# Mutating a minibinder against an Fe-S metabolism associated domain protein

The target was an Fe-S metabolism associated domain protein from Microbacteriaceae.

Target sequence: MEECQSPVFMFVEVVDGDVHVHAQAPAEAPTSRGFASILAQGLEGLPAEEVLAVPDDYPSTIGLDAAVSPLRMRGMTAMLGRVKRQVRERLAG

Starting binder sequence: PSKEEKEEELNEAKNRLRAYMDEIKEEIKKIKGNSKKAEKRRKRLERLYDAVREFIIFLVKEFRAQQ

Computed backbone of the complex, before any changes:
């Protein structure tokens, strides 16, 4: 079963300028679940401007491209993009 | 790619992710004081460290399962 098509549910809140990340991935998508955990733990409680400053290619900067397929890398990059988009939306009201 | 090539790729990823974990530890050491803000930042980085470690464990399990 290809993991790249499994849904990851991302919900982002901004409370007093601080970001809170809620992510759920199904058990059959463990790569997505693992990276969603990295994002949720790494971004939780940060000021929104710091979250937006995370490089869009963060998964590559920490070395994930060496171990996962290009399709999985695109999914992980998209996950970060979804978080940032929701942060921008919350800031715009 | 051969089993040997896949294992080399896994080892490269492990080394880079471990280097990232070392960076996180160094960032934790830079946080001074016992303010609420300092403690929250330390705990966040500790959780991030643990999440990266768990991801390494997952990569190893996936490699072994594909043999």
């Amino acid at each position: 079963m290809e993991e790249c098509q499994s849904p990851v549910f991302m919900f982002v809140e901004v409370v007093d300028g601080d970001v809170h990340v809620h992510a759920q991935a199904p058990a059959e998508a463990p790569t997505s679940r693992g990276f969603a955990s990295i994002l949720a733990q790494g971004l939780e409680g940060l000021p929104a401007e710091e979250v937006l400053a995370v490089p869009d290619d963060y998964p590559s900067t920490i070395g994930l491209d060496a171990a996962v397929s290009p399709l999985r890398m695109r999914g992980m990059t998209a996950m970060l993009g979804r978080v940032k988009r929701q942060v921008r939306e919350r800031l715009a009201g | 790619p051969s089993k040997e090539e896949k294992e080399e790729e896994l080892n490269e990823a492990k080394n880079r992710l471990r280097a990232y974990m070392d960076e996180i530890k160094e960032e934790i050491k830079k946080i001074k004081g016992n303010s609420k803000k300092a403690e929250k930042r330390r705990k966040r980085l500790e959780r991030l460290y643990d999440a990266v470690r768990e991801f390494i464990i997952f990569l190893v399990k996936e490699f072994r399962a594909q043999q």

Every structure and binding effect described here was predicted by computation, not measured.

1. On this prediction, R16M/Y49H/D50N made binding far weaker than in the starting design, and no reliable complex emerged. R16, on the binder's first helix, had formed a salt bridge with target D65, hydrogen-bonded to the backbone of target S60 and rested against target G63. Methionine cannot reproduce those polar interactions. Binder Y49 and D50 had no steady target contact, so R16M was the likeliest cause, although it was not isolated here.

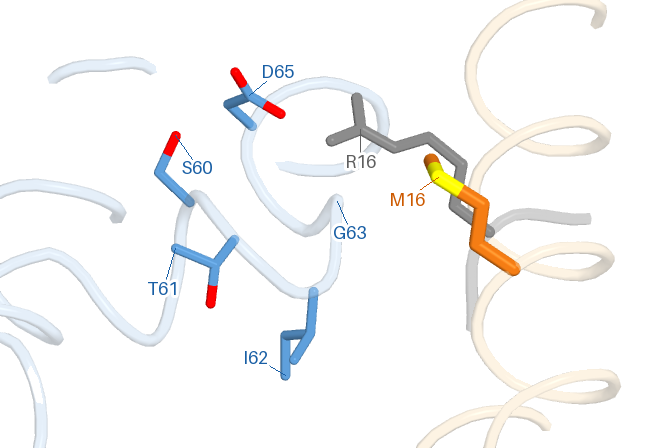
Binder mutation R16M near target S60, G63 and D65, with the old side chain gray, the new one orange and target residues blue. The close-ups each come from a single predicted structure, whose polar contacts are dashed; the discussion ignores those that don't recur across predictions.

2. The next change, E9R/A13S/L17Q, left the predicted hold on the target far looser, with no dependable binding position. Binder E9 had only grazed target A66, whereas A13 had sat against target A66 and A67, and L17 against target I62 and L64. Making these last two binder residues polar may have spoiled the nonpolar face of the first helix.

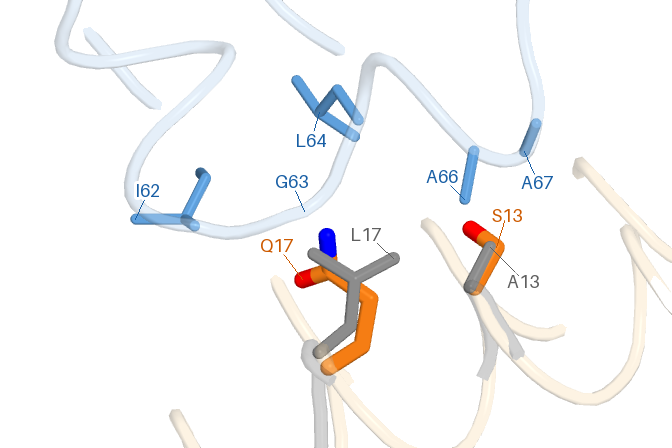
A13S and L17Q laid onto the earlier design's pose, near target I62, L64, A66 and A67.

3. With E9R/F55A/E62D, predicted binding came out weaker than for the starting design, still the best design so far. On the binder's second helix, the F55 ring had covered target T31, G34, I38 and L64, but alanine scarcely reached I38. Shortening binder E62 to aspartate removed its salt bridge with target R72, and binder R9 merely brushed the target. Binder A13 also lost contact with target A66, and binder F58 with target T31. Either the missing ring or the missing salt bridge could have explained the decline.

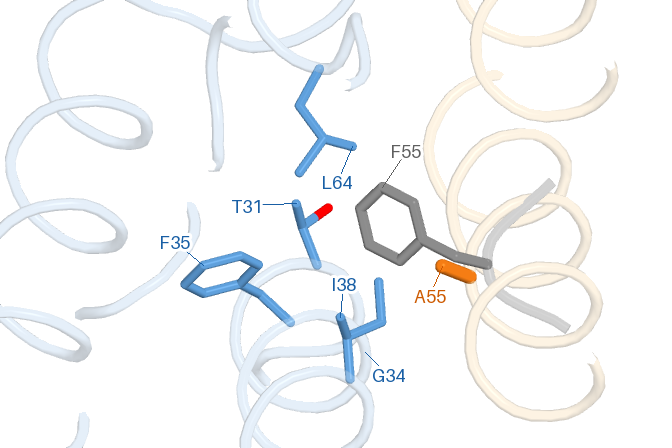
F55A among target T31, G34, I38 and L64.

4. Under R16Q/R44N/F55S, the modelled interface became far weaker, and the binder could not be placed with confidence. R44, on its second helix, had hydrogen-bonded to the backbone of target G42 and lain against target G42 and L46. The mutations replaced two long, charged side chains with shorter amides and an aromatic ring with a small polar group, so their separate costs could not be told apart.

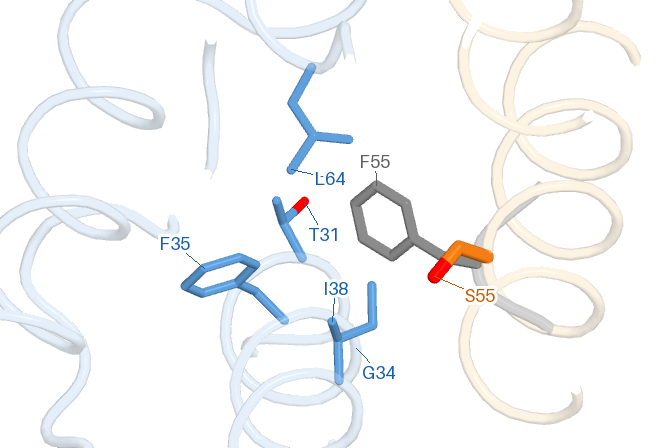
F55S laid onto the earlier design's pose, near target T31, G34, I38 and L64.

5. The E9R/Y20H/V52L variant and the best design so far were predicted to bind about equally, and the mutations were not kept. Binder H20 preserved tyrosine's hydrogen bond to target Y58 and its contact with target I62, though not its packing against Y58. Binder L52 met target I38 as valine had. Binder R9 gained a hydrogen bond to the backbone of target A66, while binder A13 lost contact with A66 and binder R47 lost its hydrogen bond to target Q41. Small gains and losses may have cancelled.

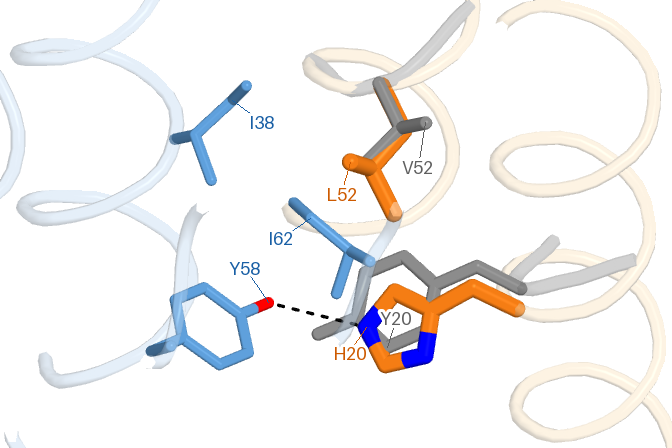
Y20H and V52L beside target I38, Y58 and I62.

6. R16M alone was predicted to make binding far weaker, leaving no trustworthy complex. This mutation was therefore enough to reproduce the outcome of design 1. The starting sequence apparently could not spare the arginine's salt bridge to target D65 and hydrogen bond to target S60.

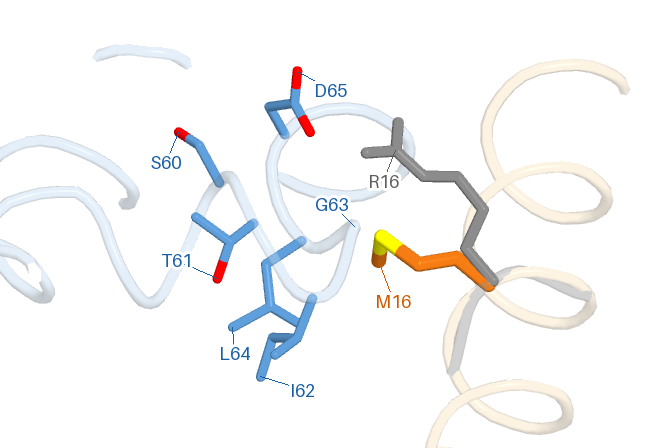
R16M laid onto the earlier design's pose, near target S60, G63 and D65.

7. The change E9Y/A13F/Y20N loosened the computed hold greatly, and no clear binding position remained. Binder A13 had fitted closely against target A66 and A67, where a phenyl ring may have lacked room. Tyrosine at binder position 9 added bulk nearby, while asparagine at position 20 removed the ring that had met target Y58 and I62. Crowding and lost packing were both plausible causes.

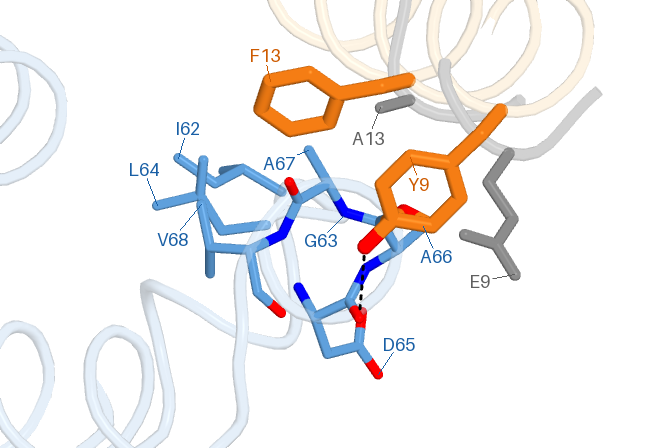
A13F and E9Y beside the target stretch from I62 to V68.

8. With E9R alone, predicted binding came out about equal to that of the best design so far, which was retained. Glutamate had only skimmed target A66, whereas arginine hydrogen-bonded to its backbone. A bond at the rim of an interface competes with water, which may be why this one brought no clear benefit.

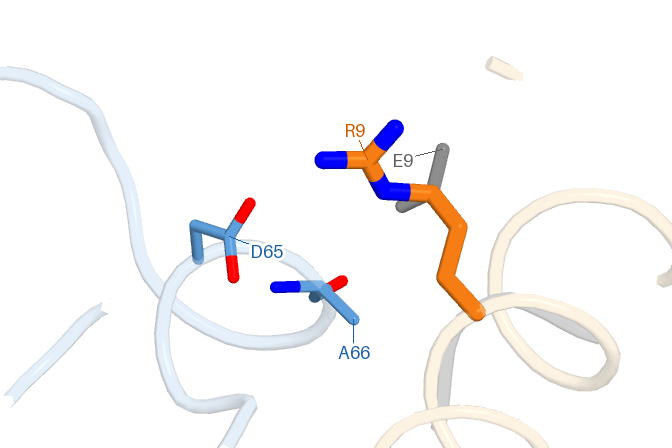
E9R beside target D65 and A66.

9. Under L17Q, the predicted interface became far weaker, with no reliable arrangement of the two chains. The binder's leucine had nestled against target I62 and L64. Glutamine is of similar size, but those hydrocarbon side chains offer its amide no hydrogen-bond partner, so burying it was probably costly. L17Q alone could thus account for design 2, leaving the effect of A13S unknown.

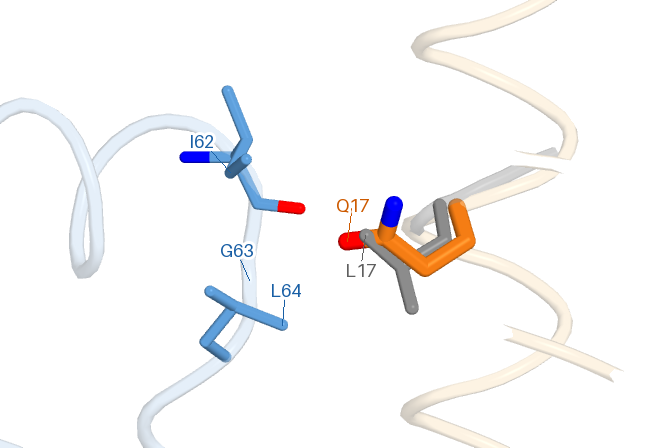
L17Q laid onto the earlier design's pose, near target I62, G63 and L64.

10. Against the best design so far, the E9A/R44Q/F55Y variant was predicted to bind far more weakly. Binder Q44 lost arginine's hydrogen bond to target G42 and its contact with target L46, keeping only glancing contacts. Binder Y55 still met target G34, I38 and L64, but no longer T31, and binder A9 remained marginal. The contact of binder A13 with target A66 and the hydrogen bond of binder R47 to target Q41 also disappeared. Shorter reach at position 44 or a hydroxyl in the largely nonpolar site of position 55 may have been responsible.

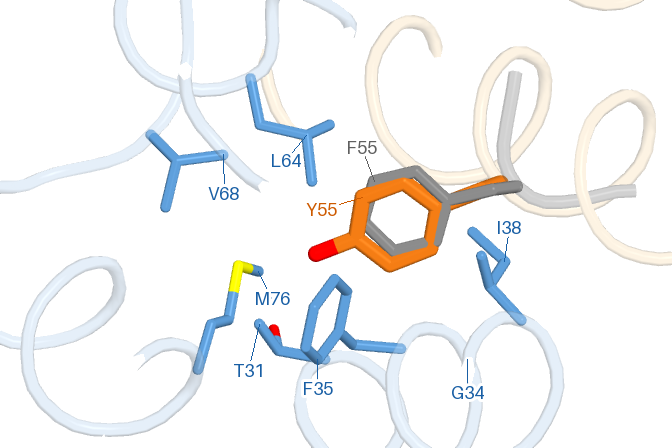
F55Y among target T31, G34, F35, I38, L64 and M76.

11. On this prediction, E39R made binding essentially no different, and it was not kept. Neither glutamate nor arginine at this position on the binder's second helix made steady contact with the target, which probably explained why reversing the charge was tolerated. Binder R47 again lost its hydrogen bond to target Q41, suggesting that this bond mattered little.

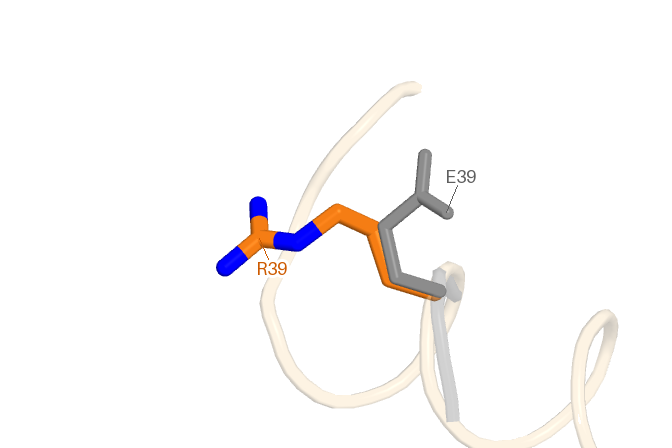
E39R on the binder, with no target residue close enough to be drawn.

12. The change E9M/F55I/E62R made the predicted hold far looser and gave no credible complex. Binder E62 had paired with target R72, so arginine there would have brought like charges together. Isoleucine at binder position 55 remained hydrophobic but lacked the broad ring that had spanned target T31, G34, I38 and L64. Either seemed a likelier cause than methionine at the peripheral position 9.

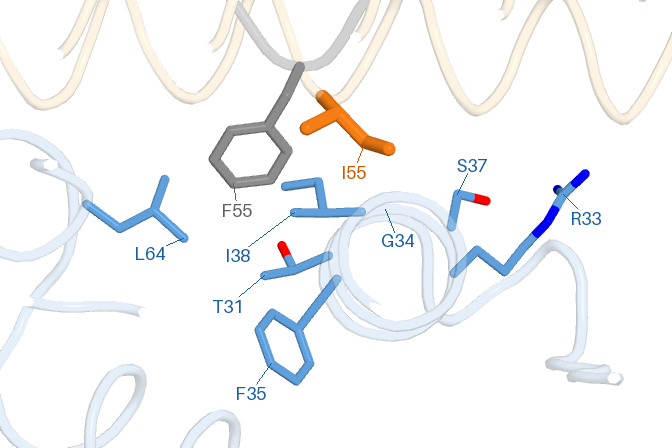
F55I among target T31, G34, I38 and L64.

13. With F58I, predicted binding came out stronger than for the starting design, and this variant became the best design so far. Phenylalanine, late in the binder's second helix, had touched target P30 and T31, while isoleucine touched only P30. The gain in contacts appeared one helical turn away, where binder F55 now also reached target F35 and M76. A smaller neighbour may have let that ring settle more deeply, which illustrates why contacts beyond the mutated residue deserve inspection.

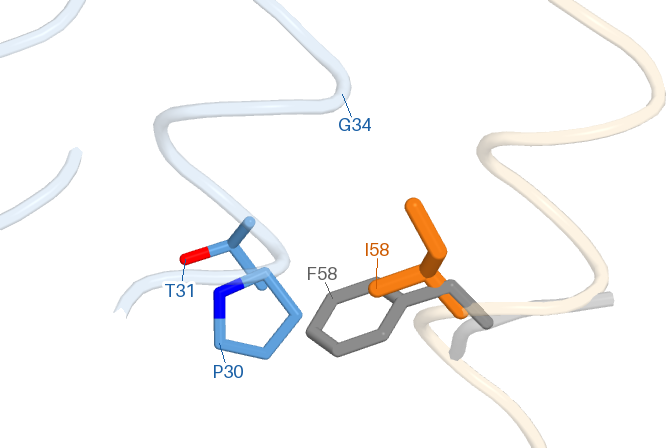
F58I beside target P30, T31 and G34.

14. Under L17V, added to the F58I design, the modelled interface became weaker. Valine only just reached target I62 and L64, and binder E12 lost its contact with target A66. Together with L17Q, this suggested that the site needed both nonpolar character and length: glutamine lacked the first and valine the second. Leucine stayed.

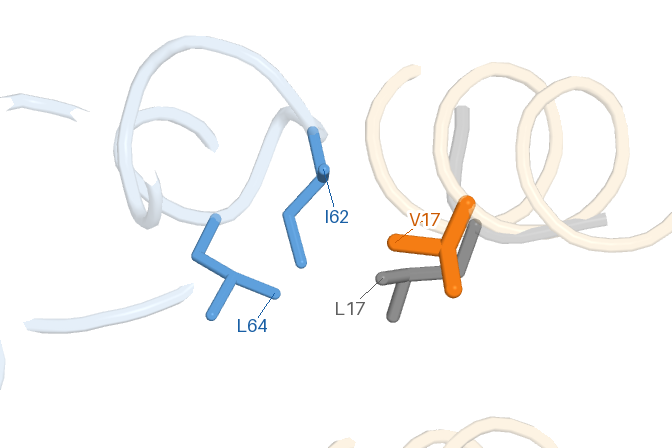
L17V beside target I62 and L64.

15. The E9R/A13S/R41K variant was predicted to bind more tightly than the best design so far, and all three mutations were carried forward with F58I. Where alanine had simply rested against target A66 and A67, binder S13 hydrogen-bonded to the backbone of target G63 and A67. Binder R9 lay against target A66, and binder position 41 had no steady target contact before or after. Serine can reach backbone groups while adding little bulk, and E9R had earlier been neutral, so A13S was a plausible source of the gain, but no variant isolated it.

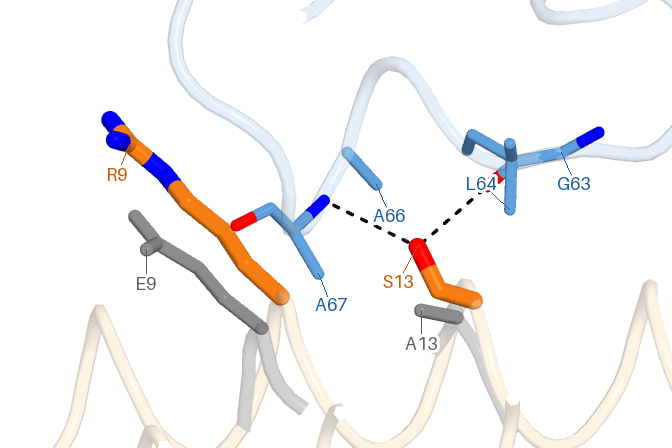
A13S and E9R beside target G63, L64, A66 and A67.

16. I58D was predicted to make binding weaker, and isoleucine was retained. The binder's aspartate still touched target P30 and even added a salt bridge with target R33. The cost of stripping water from a carboxylate beside the nonpolar proline ring may have outweighed that new pairing.

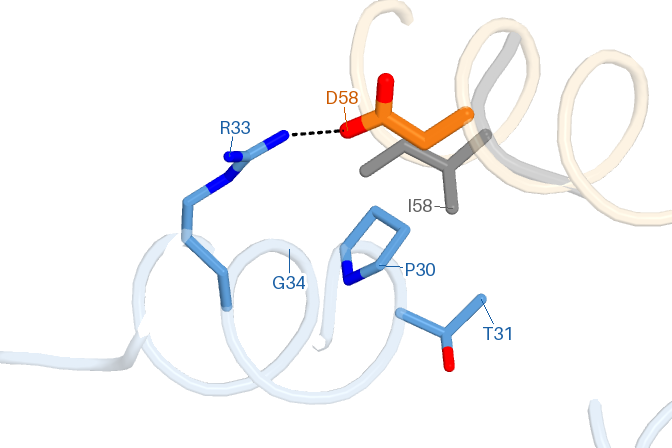
I58D beside target P30, T31 and R33.

17. The change R44F left the computed hold far looser, with no well-defined binding position. The binder's arginine had laid its side chain against target L46 while hydrogen-bonding to the backbone of target G42. Phenylalanine offered nonpolar surface but no hydrogen-bond donor. A need for a long, flexible donor would also fit the designs containing R44N and R44Q, although both had carried other mutations.

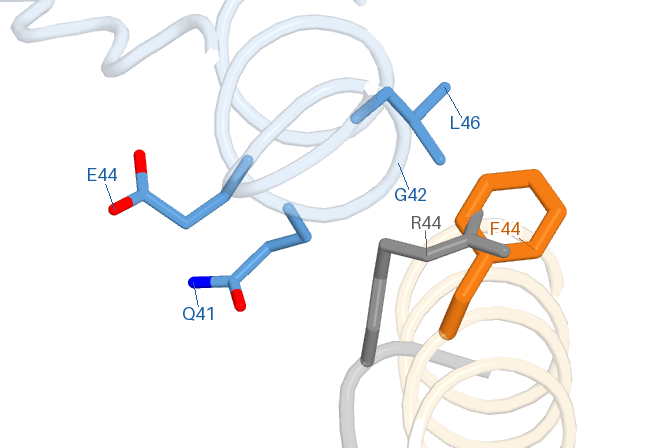
R44F beside target Q41, G42, E44 and L46.

18. With R16M, predicted binding came out about equal to that of the best design so far, which kept its arginine. Methionine gave up the salt bridge to target D65 and the hydrogen bonds to the backbone of target S60 and T61, and lay against target I62 and G63. The same mutation had been very damaging in design 6. The mutations adopted since then may have secured the binder well enough elsewhere to make those polar contacts dispensable.

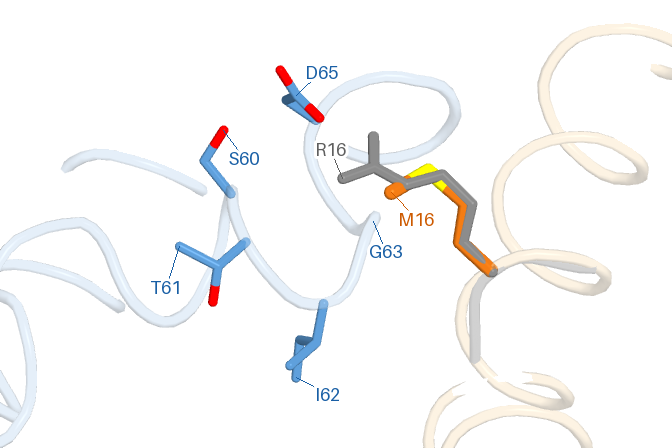
R16M beside target S60, T61, I62, G63 and D65.

19. Under Y20G/V52G/L59Y, the predicted interface became far weaker, and no convincing complex formed. The glycines removed the binder side chains that had met target Y58 and I62 from position 20 and target I38 from position 52. Glycine also tends to destabilize helices. Binder L59 had only grazed target V68, and the effect of tyrosine there could not be separated from these losses.

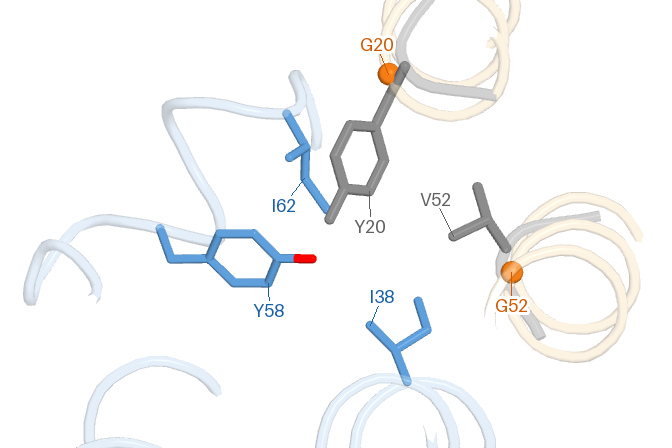
Y20G and V52G laid onto the earlier design's pose, near target I38, Y58 and I62.

The best design overall was design 15, carrying E9R/A13S/R41K/F58I. It was predicted to bind far better than the starting design, and its interface was modelled with confidence.

Final binder sequence: PSKEEKEERLNESKNRLRAYMDEIKEEIKKIKGNSKKAEKKRKRLERLYDAVREFIIILVKEFRAQQ

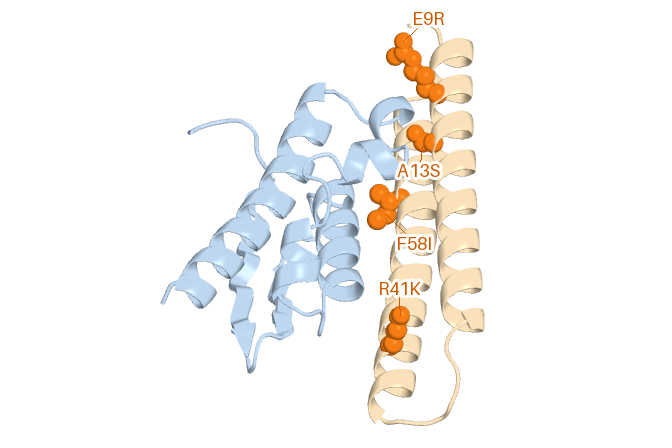
The whole final complex, with the target pale blue, the binder pale orange and the side chains changed by E9R/A13S/R41K/F58I shown as orange spheres.

Against this target, the predictions favored a closely fitted nonpolar centre. On the binder's first helix, this meant leucine at position 17 against target I62 and L64, and a hydrogen-bonding ring at position 20 beside target Y58, either tyrosine or, in one combination, histidine. On the second helix, binder L48, A51 and V52 gathered around target I38, and binder F55 reached into the site lined by target F35, I38, L64 and M76. Every design that replaced F55 fared worse, though each also carried other mutations. At binder position 58, beside target P30, isoleucine was favored over both phenylalanine and aspartate.

Around that centre, the predictions favored polar side chains able to reach the target's backbone: arginine at binder position 44 for target G42 and, as part of a combined change, serine at position 13 for target G63 and A67. Binder R16, paired with target D65, was needed in the starting sequence but could give way to methionine in the final one. Binder E62 complemented target R72, although its contribution was never isolated.

The clearest things to avoid were a polar or shorter residue at binder position 17, phenylalanine at 44 and a negative charge at 58. Combined mutations also cautioned against bulk at 13, glycine at 20 and 52, and a shortened or positively charged side chain at 62.